Reading the interface between a minibinder and a Rieske domain

The surface our binder covers is a patch of beta strands, bordered by loops and short helical turns, that mixes hydrophobic side chains with polar and charged ones. It belongs to a Rieske domain-containing protein from Gemmatimonadota. The binder is an 89-residue minibinder.

Target sequence: MRWRRNYDMVDQNQSHVWTRVAGLDQCAPGNLLGVEADGLRIVLANVDGTIYALEDQCSHQDLPLSDGYLEDDQVECIYHGARFDACTGTATALPGIKPVTTFNVDIRGGDIYVEIAG

Starting binder: QVVFDDRGFIPPDELTFVSDPAEAVRLLRAAAKALAGREEGALLVKYRDEDGVLMTSTNRPRRLSDEEVEMNLELAEAGRILAIQVSLQ

Predicted complex (target, then binder):
């Protein structure tokens, strides 16, 4: 009989990589910071000291969210005013409808790491 | 070029590319002055970090502290600023 405990450790995409994308001092509370990890554009949002990471692409149009701004816990696209919850990526104001992908964040020694599927 | 007045510098809401560190410093100082005390608007800066990665920093006026301005000026003096955009609304 084959033992199945090790399948919990198998990455279905071969690996997940934590990538350092910025220093925490580069993304102060209330600000956005557009960064890149492994060729993927990511916007960081600092909501009252908590860093969230979303794909830097407005789902309404293919334009960067990092060109917009953060209002409380909402990321607003400057181009048409679509808004997304920074924590969940959920669209919260038209013309935003589809959610934006989010990523796991870890703060290590004053640096921001984002988990990207390799 | 940047014009210092109560209306801010021109052109608003348009990305201004910069190749000269001295000009980037002048534009950033003008932007900070134009945005000071406003509730609306934003300063957007596109720059390259130490590894050459494109970064975009966007700050609302009330989040554009003296410390944030100094960080941007250091990037400008290092020749790392690619573009600046100022919004007044």
């Amino acid at each position: 009989m084959r033992w199945r405990r090790n399948y919990d450790m198998v990455d279905q995409n071969q690996s997940h990589v934590w990538t350092r994308v910025a220093g925490l001092d580069q993304c102060a509370p209330g600000n956005l910071l557009g960064v890149e990890a492994d060729g993927l554009r990511i916007v960081l949002a600092n909501v009252d000291g908590t860093i969230y990471a979303l794909e830097d692409q407005c789902s309404h149009q293919d334009l960067p969210l990092s060109d917009g701004y953060l209002e409380d816990d909402q990321v607003e696209c400057i181009y048409h005013g679509a808004r997304f919850d920074a924590c969940t990526g959920t669209a919260t104001a038209l013309p935003g409808i589809k959610p934006v992908t989010t990523f796991n964040v870890d703060i290590r020694g004053g640096d921001i790491y984002v988990e990207i599927a390799g | 070029q940047v014009v210092f007045d109560d209306r801010g510098f021109i052109p608003p809401d348009e990305l201004t590319f910069v190749s000269d560190p001295a000009e980037a410093v002048r534009l950033l100082r003008a932007a900070a002055k134009a945005l000071a005390g406003r509730e609306e608007g934003a300063l957007l800066v596109k720059y390259r970090d130490e590894d050459g990665v494109l970064m975009t920093s966007t700050n609302r006026p009330r989040r554009l502290s003296d410390e944030e301005v100094e960080m941007n000026l250091e990037l400008a003096e290092a020749g790392r600023i690619l573009a600046i955009q100022v919004s007044l609304q």

Every structure here is predicted, and every effect on binding is a computed judgment of the interface rather than a measurement. Each design is made from the best one so far, the incumbent, and compared with it.

Where does R60S stand against the starting design? Far behind in predicted binding. Arg60, in a binder loop, lies against the target's Tyr69 and forms a salt bridge with its Glu71. Serine has neither the reach nor the charge for that job, which probably explains why the design cannot be placed reliably on the target. Arg60 stays.

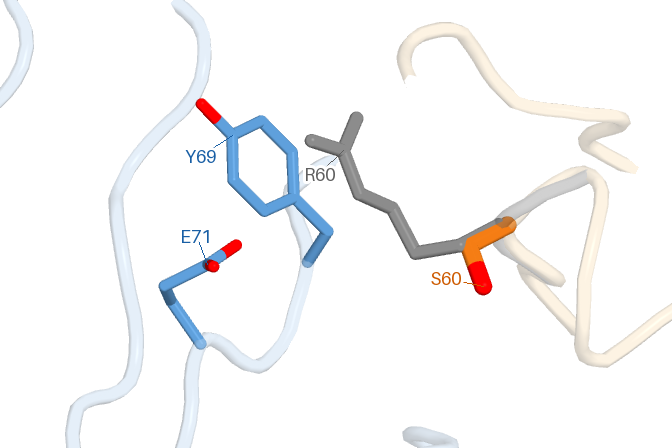
R60S overlaid on the earlier pose near target Tyr69 and Glu71, with the old side chain gray, the new one orange and target residues blue. Only one of the repeated predictions is pictured each time, with dashes for its possible hydrogen bonds; the text follows the consensus of the predictions, so the two can differ.

Is N59V bad news for binding? No, the predicted news is neutral. Asn59, on the binder's second strand, hydrogen-bonds to the target's Asn31, whereas valine simply rests against it. That hydrogen bond seems dispensable, but the trade gains nothing and the incumbent stands.

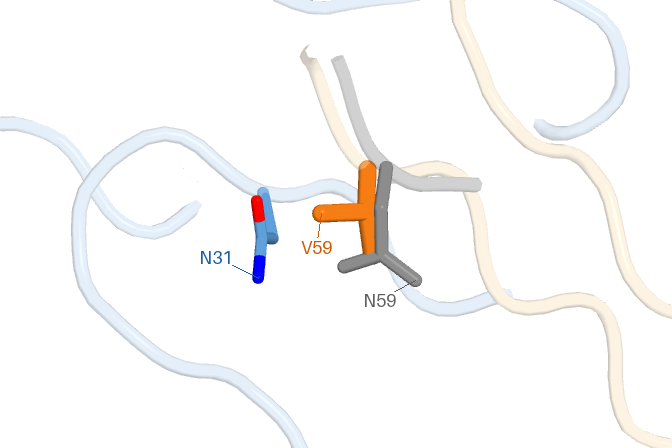
N59V beside target Asn31.

Is E68T deleterious? Yes, it is predicted to weaken binding. Glu68, on the binder's second helix, only grazes the target's Ala28 and Asn31, too faint a contact to explain the loss. Threonine suits helices less well, which may matter, but the design has no dependable pose to inspect. We set it aside.

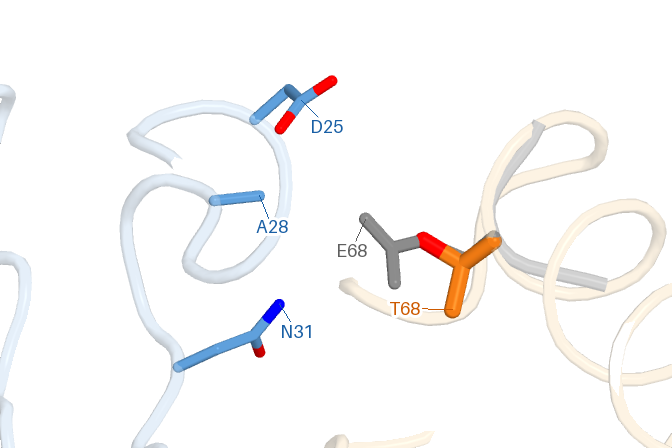
E68T with target Asp25, Ala28 and Asn31.

How does the pair L44V and R63L compare with the incumbent? It falls behind in computed binding and is dropped. Leu44, on the binder's first strand, touches the target's Asp67, while the binder's loop residue Arg63 lies against target Gly30. Both replacements are shorter and may fall short of those partners, but the new pose is uncertain and we cannot divide the blame.

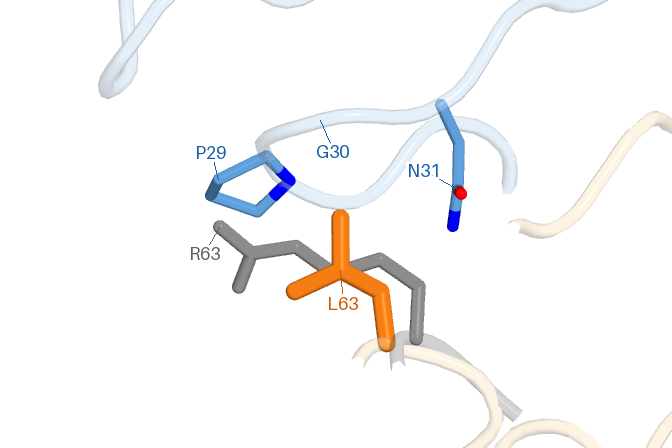
R63L with target Pro29, Gly30 and Asn31.

Does V53G spell trouble? Yes, predicted binding suffers. Val53, on the binder's second strand, leans on the target's Glu36. Glycine removes that side chain and tends to loosen a strand, and either effect could account for the poorly defined complex. Valine is kept.

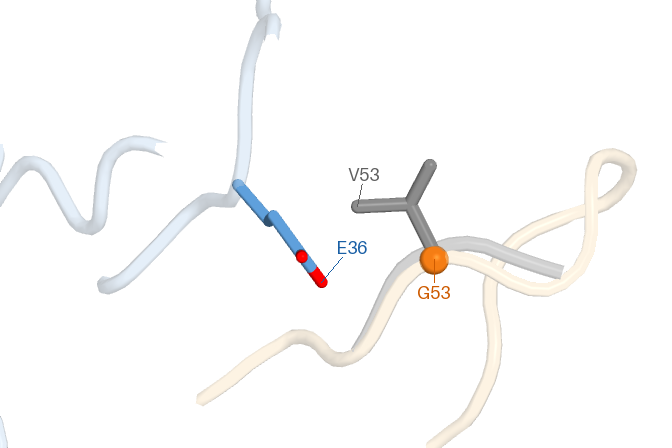
V53G beside target Glu36.

Does Y47S harm binding? Yes, and the predicted harm is large. Tyr47 reaches from the binder's first strand to hydrogen-bond with the target's Gln26. Serine also has a hydroxyl, but presumably holds it too near the backbone to span the gap. No trustworthy pose emerges, and tyrosine remains.

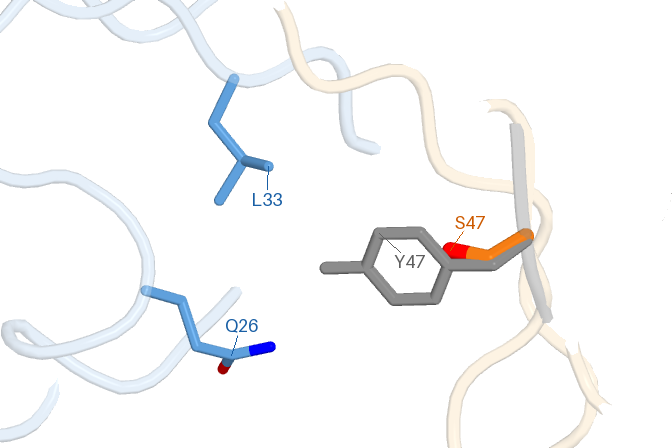
Y47S overlaid on the earlier pose, with target Gln26 and Leu33.

Where does L44H land relative to the incumbent? Ahead in predicted binding. The binder's Leu44 could only rest against the target's Asp67. Histidine keeps that contact, hydrogen-bonds to the backbone of the same residue and also touches target Gly68. A polar ring appears to suit this acidic spot better than plain hydrocarbon, and the design becomes the incumbent.

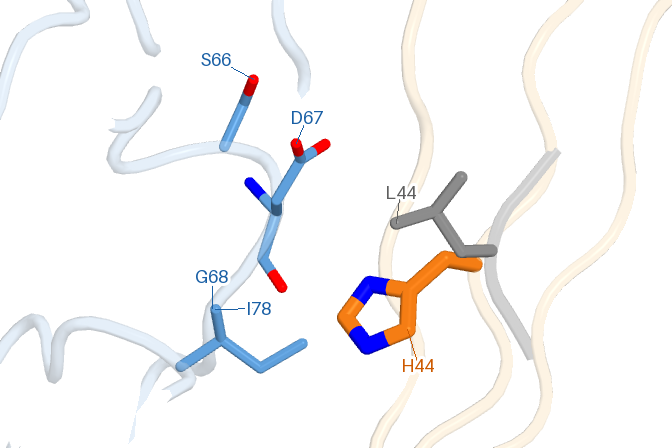
L44H with target Ser66, Asp67, Gly68 and Ile78.

Is L54Y bad news? Yes, modelled binding suffers badly. Leu54, on the binder's second strand, uses its backbone to hydrogen-bond with the target's Arg41. Tyrosine has the same backbone atoms, yet the complex is no longer reliably predicted, so perhaps the large ring does not fit. We keep leucine.

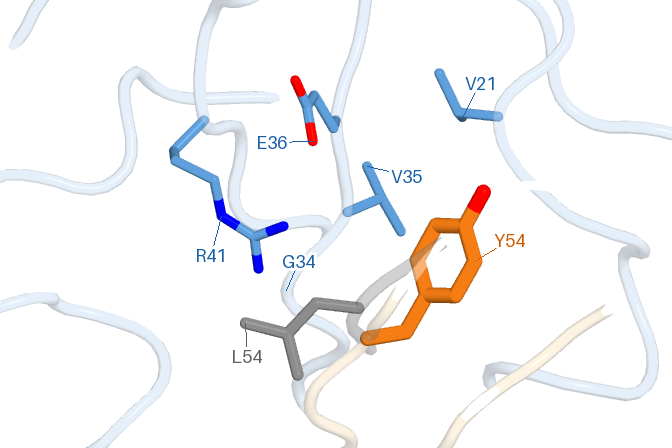
L54Y overlaid on the earlier pose, with target Val21, Gly34, Val35, Glu36 and Arg41.

Is L54F detrimental to binding? Yes, severely so in the prediction. Again no clear pose replaces the one in which the binder's Leu54 meets the target's Arg41. Phenylalanine lacks tyrosine's hydroxyl, so the likelier problem is the rigid aromatic bulk they share. The incumbent holds.

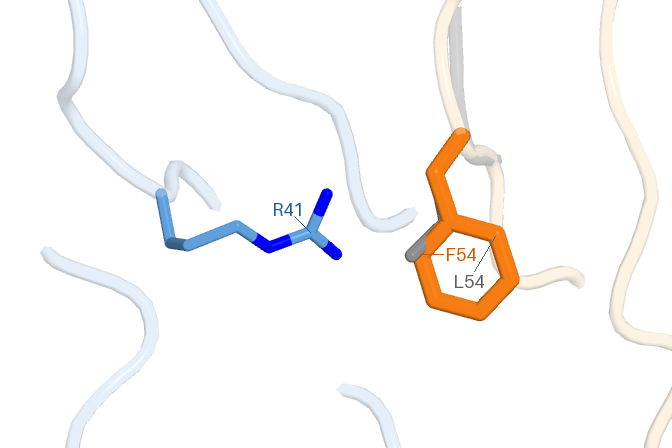
L54F beside target Arg41.

Where would you place N59Q against the incumbent? The prediction puts it ahead, and it is carried forward. Glutamine still touches the target's Asn31 but gives up asparagine's hydrogen bond to it. Elsewhere, the binder's Glu68 gains a hydrogen bond to Asn31, and its Thr56 trades simple contact with target Ser66 for hydrogen bonds to that residue and the backbone of target Gly34. The binder's His44 and Arg63 lose their packing against target Asp67 and Gly30, respectively. Since valine was neutral here, the benefit may come from a longer polar side chain letting the neighbors settle differently.

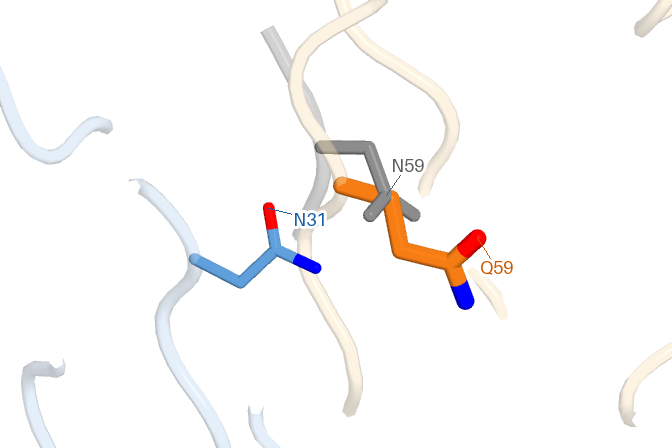
N59Q beside target Asn31.

Should S87R worry us? No, expected binding is about the same. Ser87, on the binder's third strand, scarcely reaches the target's Tyr69, while the longer arginine lies against target Ile78. An added contact need not bring an advantage, and this design is not adopted.

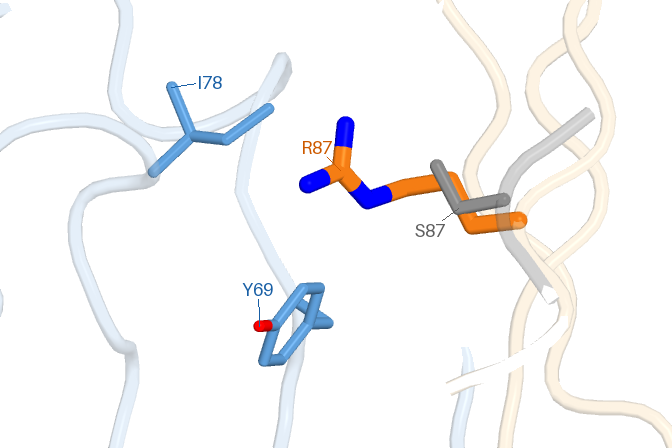
S87R with target Tyr69 and Ile78.

Is N72L deleterious? Yes, predicted binding drops sharply. Asn72, on the binder's second helix, has no lasting contact with the target, and the leucine design cannot be positioned with any certainty. The contacts do not explain this result, though a role in the binder's own fold is possible. Asparagine stays.

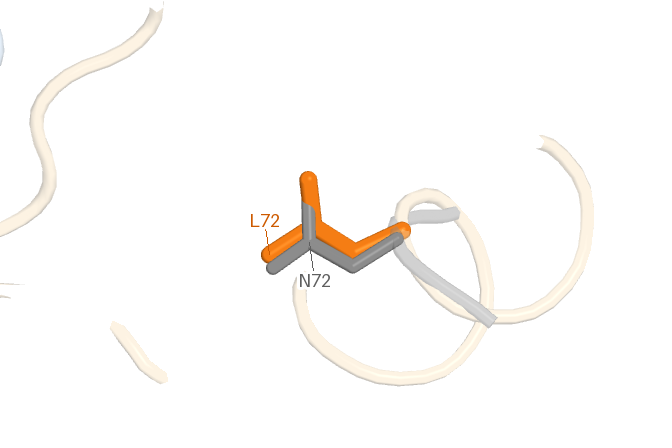
N72L overlaid on the earlier pose, with no target residue near enough to draw.

How does T58S rank against the incumbent? Ahead in computed binding, so it takes over. On the binder's second strand, either residue pairs backbone to backbone with the target's Leu32. Threonine also hydrogen-bonds to the backbone of target Ser66, whereas serine bonds to that of Gly68 and nestles against Leu32. The binder's His44 gains packing against target Asp67 and hydrogen bonds to the Asp67 and Gly68 backbones. In exchange, binder Thr56 loses its side-chain hydrogen bonds, and binder Arg60 a backbone bond to target Asn31. Shedding a methyl group may let the hydroxyl fit a tight space better.

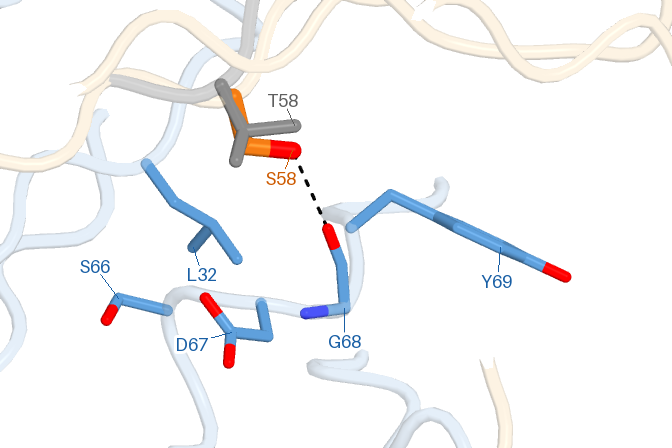
T58S with target Leu32, Ser66, Asp67, Gly68 and Tyr69.

Is D5R together with S58V bad news? Yes, predicted binding suffers greatly, and neither is kept. Binder position 5, in a loop, makes no consistent target contact before or after. Val58 keeps the backbone pairing with target Leu32 and touches Leu32, Ser66 and Tyr69, but has no hydroxyl for the Gly68 backbone. New links from binder Arg60 to the target's Leu70 backbone and from binder Arg63 to target Asp48 do not compensate. The missing hydroxyl is a plausible cause, but the charge reversal at position 5 cannot be ruled out.

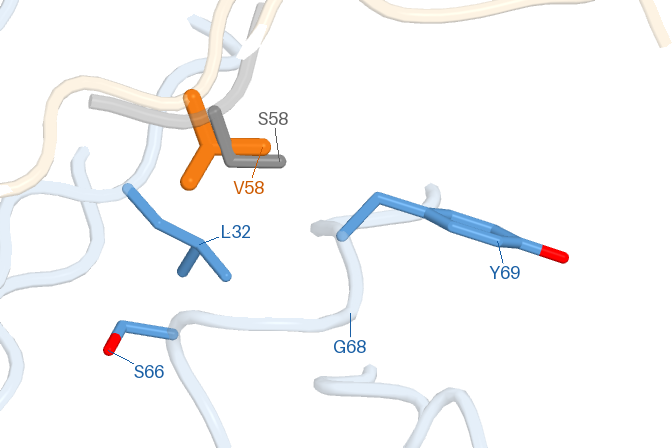
S58V with target Leu32, Ser66, Gly68 and Tyr69.

Does combining E68Q and S87R damage binding? No, it is predicted to be advantageous, and both join the incumbent. The binder's Gln68 only brushes target Ala28 and Asn31, as glutamate did, while its Arg87 reaches target Ile78. Binder Thr56 regains its side-chain hydrogen bonds to target Gly34 and Ser66, and binder His44 exchanges its hydrogen bonds for packing against target Gly68. Both mutations make the binder less negative, which may suit an acidic target. S87R alone was neutral, but on an earlier incumbent, so neither can claim sole credit.

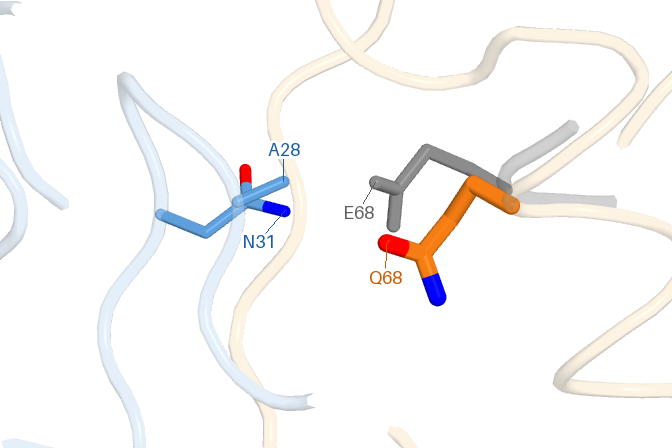
E68Q with target Ala28 and Asn31.

Where does Y47F stand? Far behind the incumbent in modelled binding. Phenylalanine settles against the target's Leu33 but cannot hydrogen-bond to its Gln26. The binder's Thr56 also loses its side-chain hydrogen bonds, although His44 recovers its own. Taken with Y47S, this suggests that the position needs both the ring's reach and the hydroxyl at its tip. Tyrosine is retained.

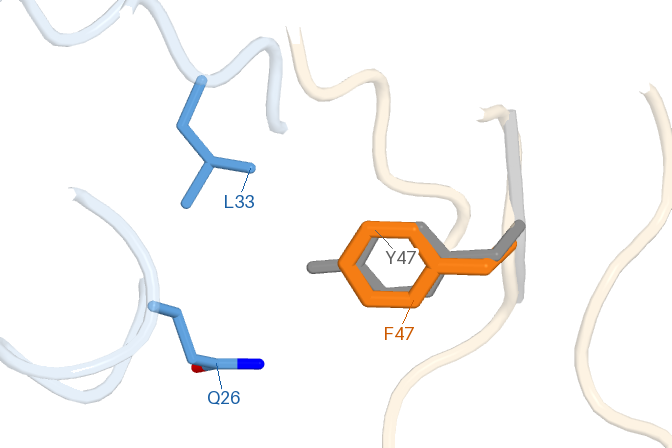
Y47F with target Gln26 and Leu33.

Does T56F mean trouble for binding? Yes, the predicted loss is large. This second-strand position still pairs with the backbone of target Gly34, but the hydroxyl's bonds to Gly34 and Ser66 give way to a ring pressed against Gly34. The binder also loses the salt bridge from its Lys46 to target Asp67, and backbone bonds from its Leu54 and Arg60 to target Arg41 and Asn31. Gains between binder His44 and target Asp67, and binder Arg62 and target Glu71, fall short. The ring probably wedges the surfaces out of alignment, and threonine stays.

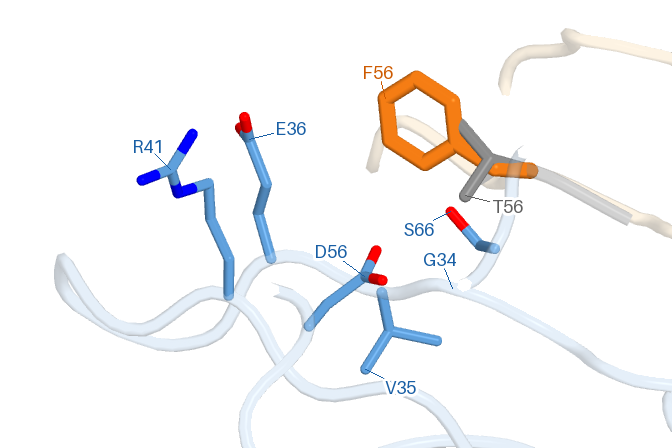
T56F with target Gly34, Val35, Glu36, Arg41, Asp56 and Ser66.

Is L54P with M55R deleterious? Yes, strongly so by prediction, and the incumbent is unchanged. The binder's Leu54 backbone bonds to target Arg41, and its Met55 covers the target's hydrophobic Leu33 and Val35. Proline may distort the strand, and arginine would bring charge to a greasy patch. With both changed and no reliable pose, either or both could be responsible.

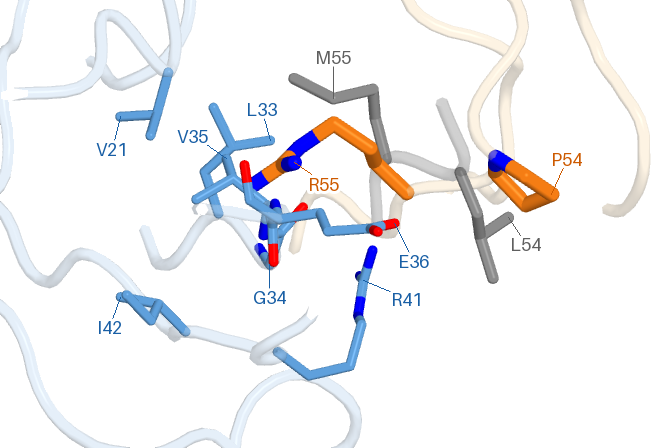
L54P and M55R overlaid on the earlier pose, with target Leu33, Val35, Arg41 and their neighbors.

The best design overall therefore carries L44H, T58S, N59Q, E68Q and S87R. Its interface is confidently modelled, and its predicted binding is far better than that of the start.

Final binder: QVVFDDRGFIPPDELTFVSDPAEAVRLLRAAAKALAGREEGALHVKYRDEDGVLMTSSQRPRRLSDEQVEMNLELAEAGRILAIQVRLQ

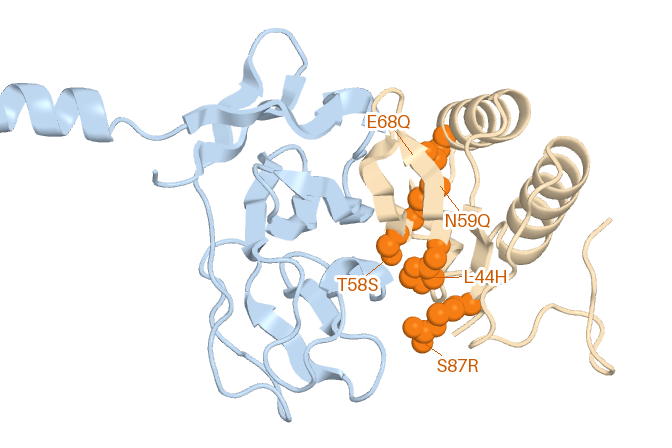
The whole final complex, with the target pale blue, the binder pale orange and side chains that differ from the start as orange spheres.

So what does this target want from a binder? The predictions favor a strand paired with the backbone of target Leu32 and Gly34, bearing small hydroxyl side chains: threonine at binder position 56 and serine at 58. Along that strand they favor valine at 53, leucine at 54 and glutamine at 59, with the hydrophobic Met55 lying over target Leu33 and Val35.

Around the strand, they favor polar groups with enough reach: the binder's His44 and Lys46 at target Asp67, its Tyr47 at target Gln26, and its Arg60 at target Tyr69 and Glu71. Binder Gln68 and Arg87 are favored as a pair. The predictions argue against aromatic rings at binder positions 54 and 56, glycine at 53, serine at 60, and losing either the ring or the hydroxyl at 47. They also caution against threonine at 68 and leucine at 72, even though those helix positions have little or no contact with the target.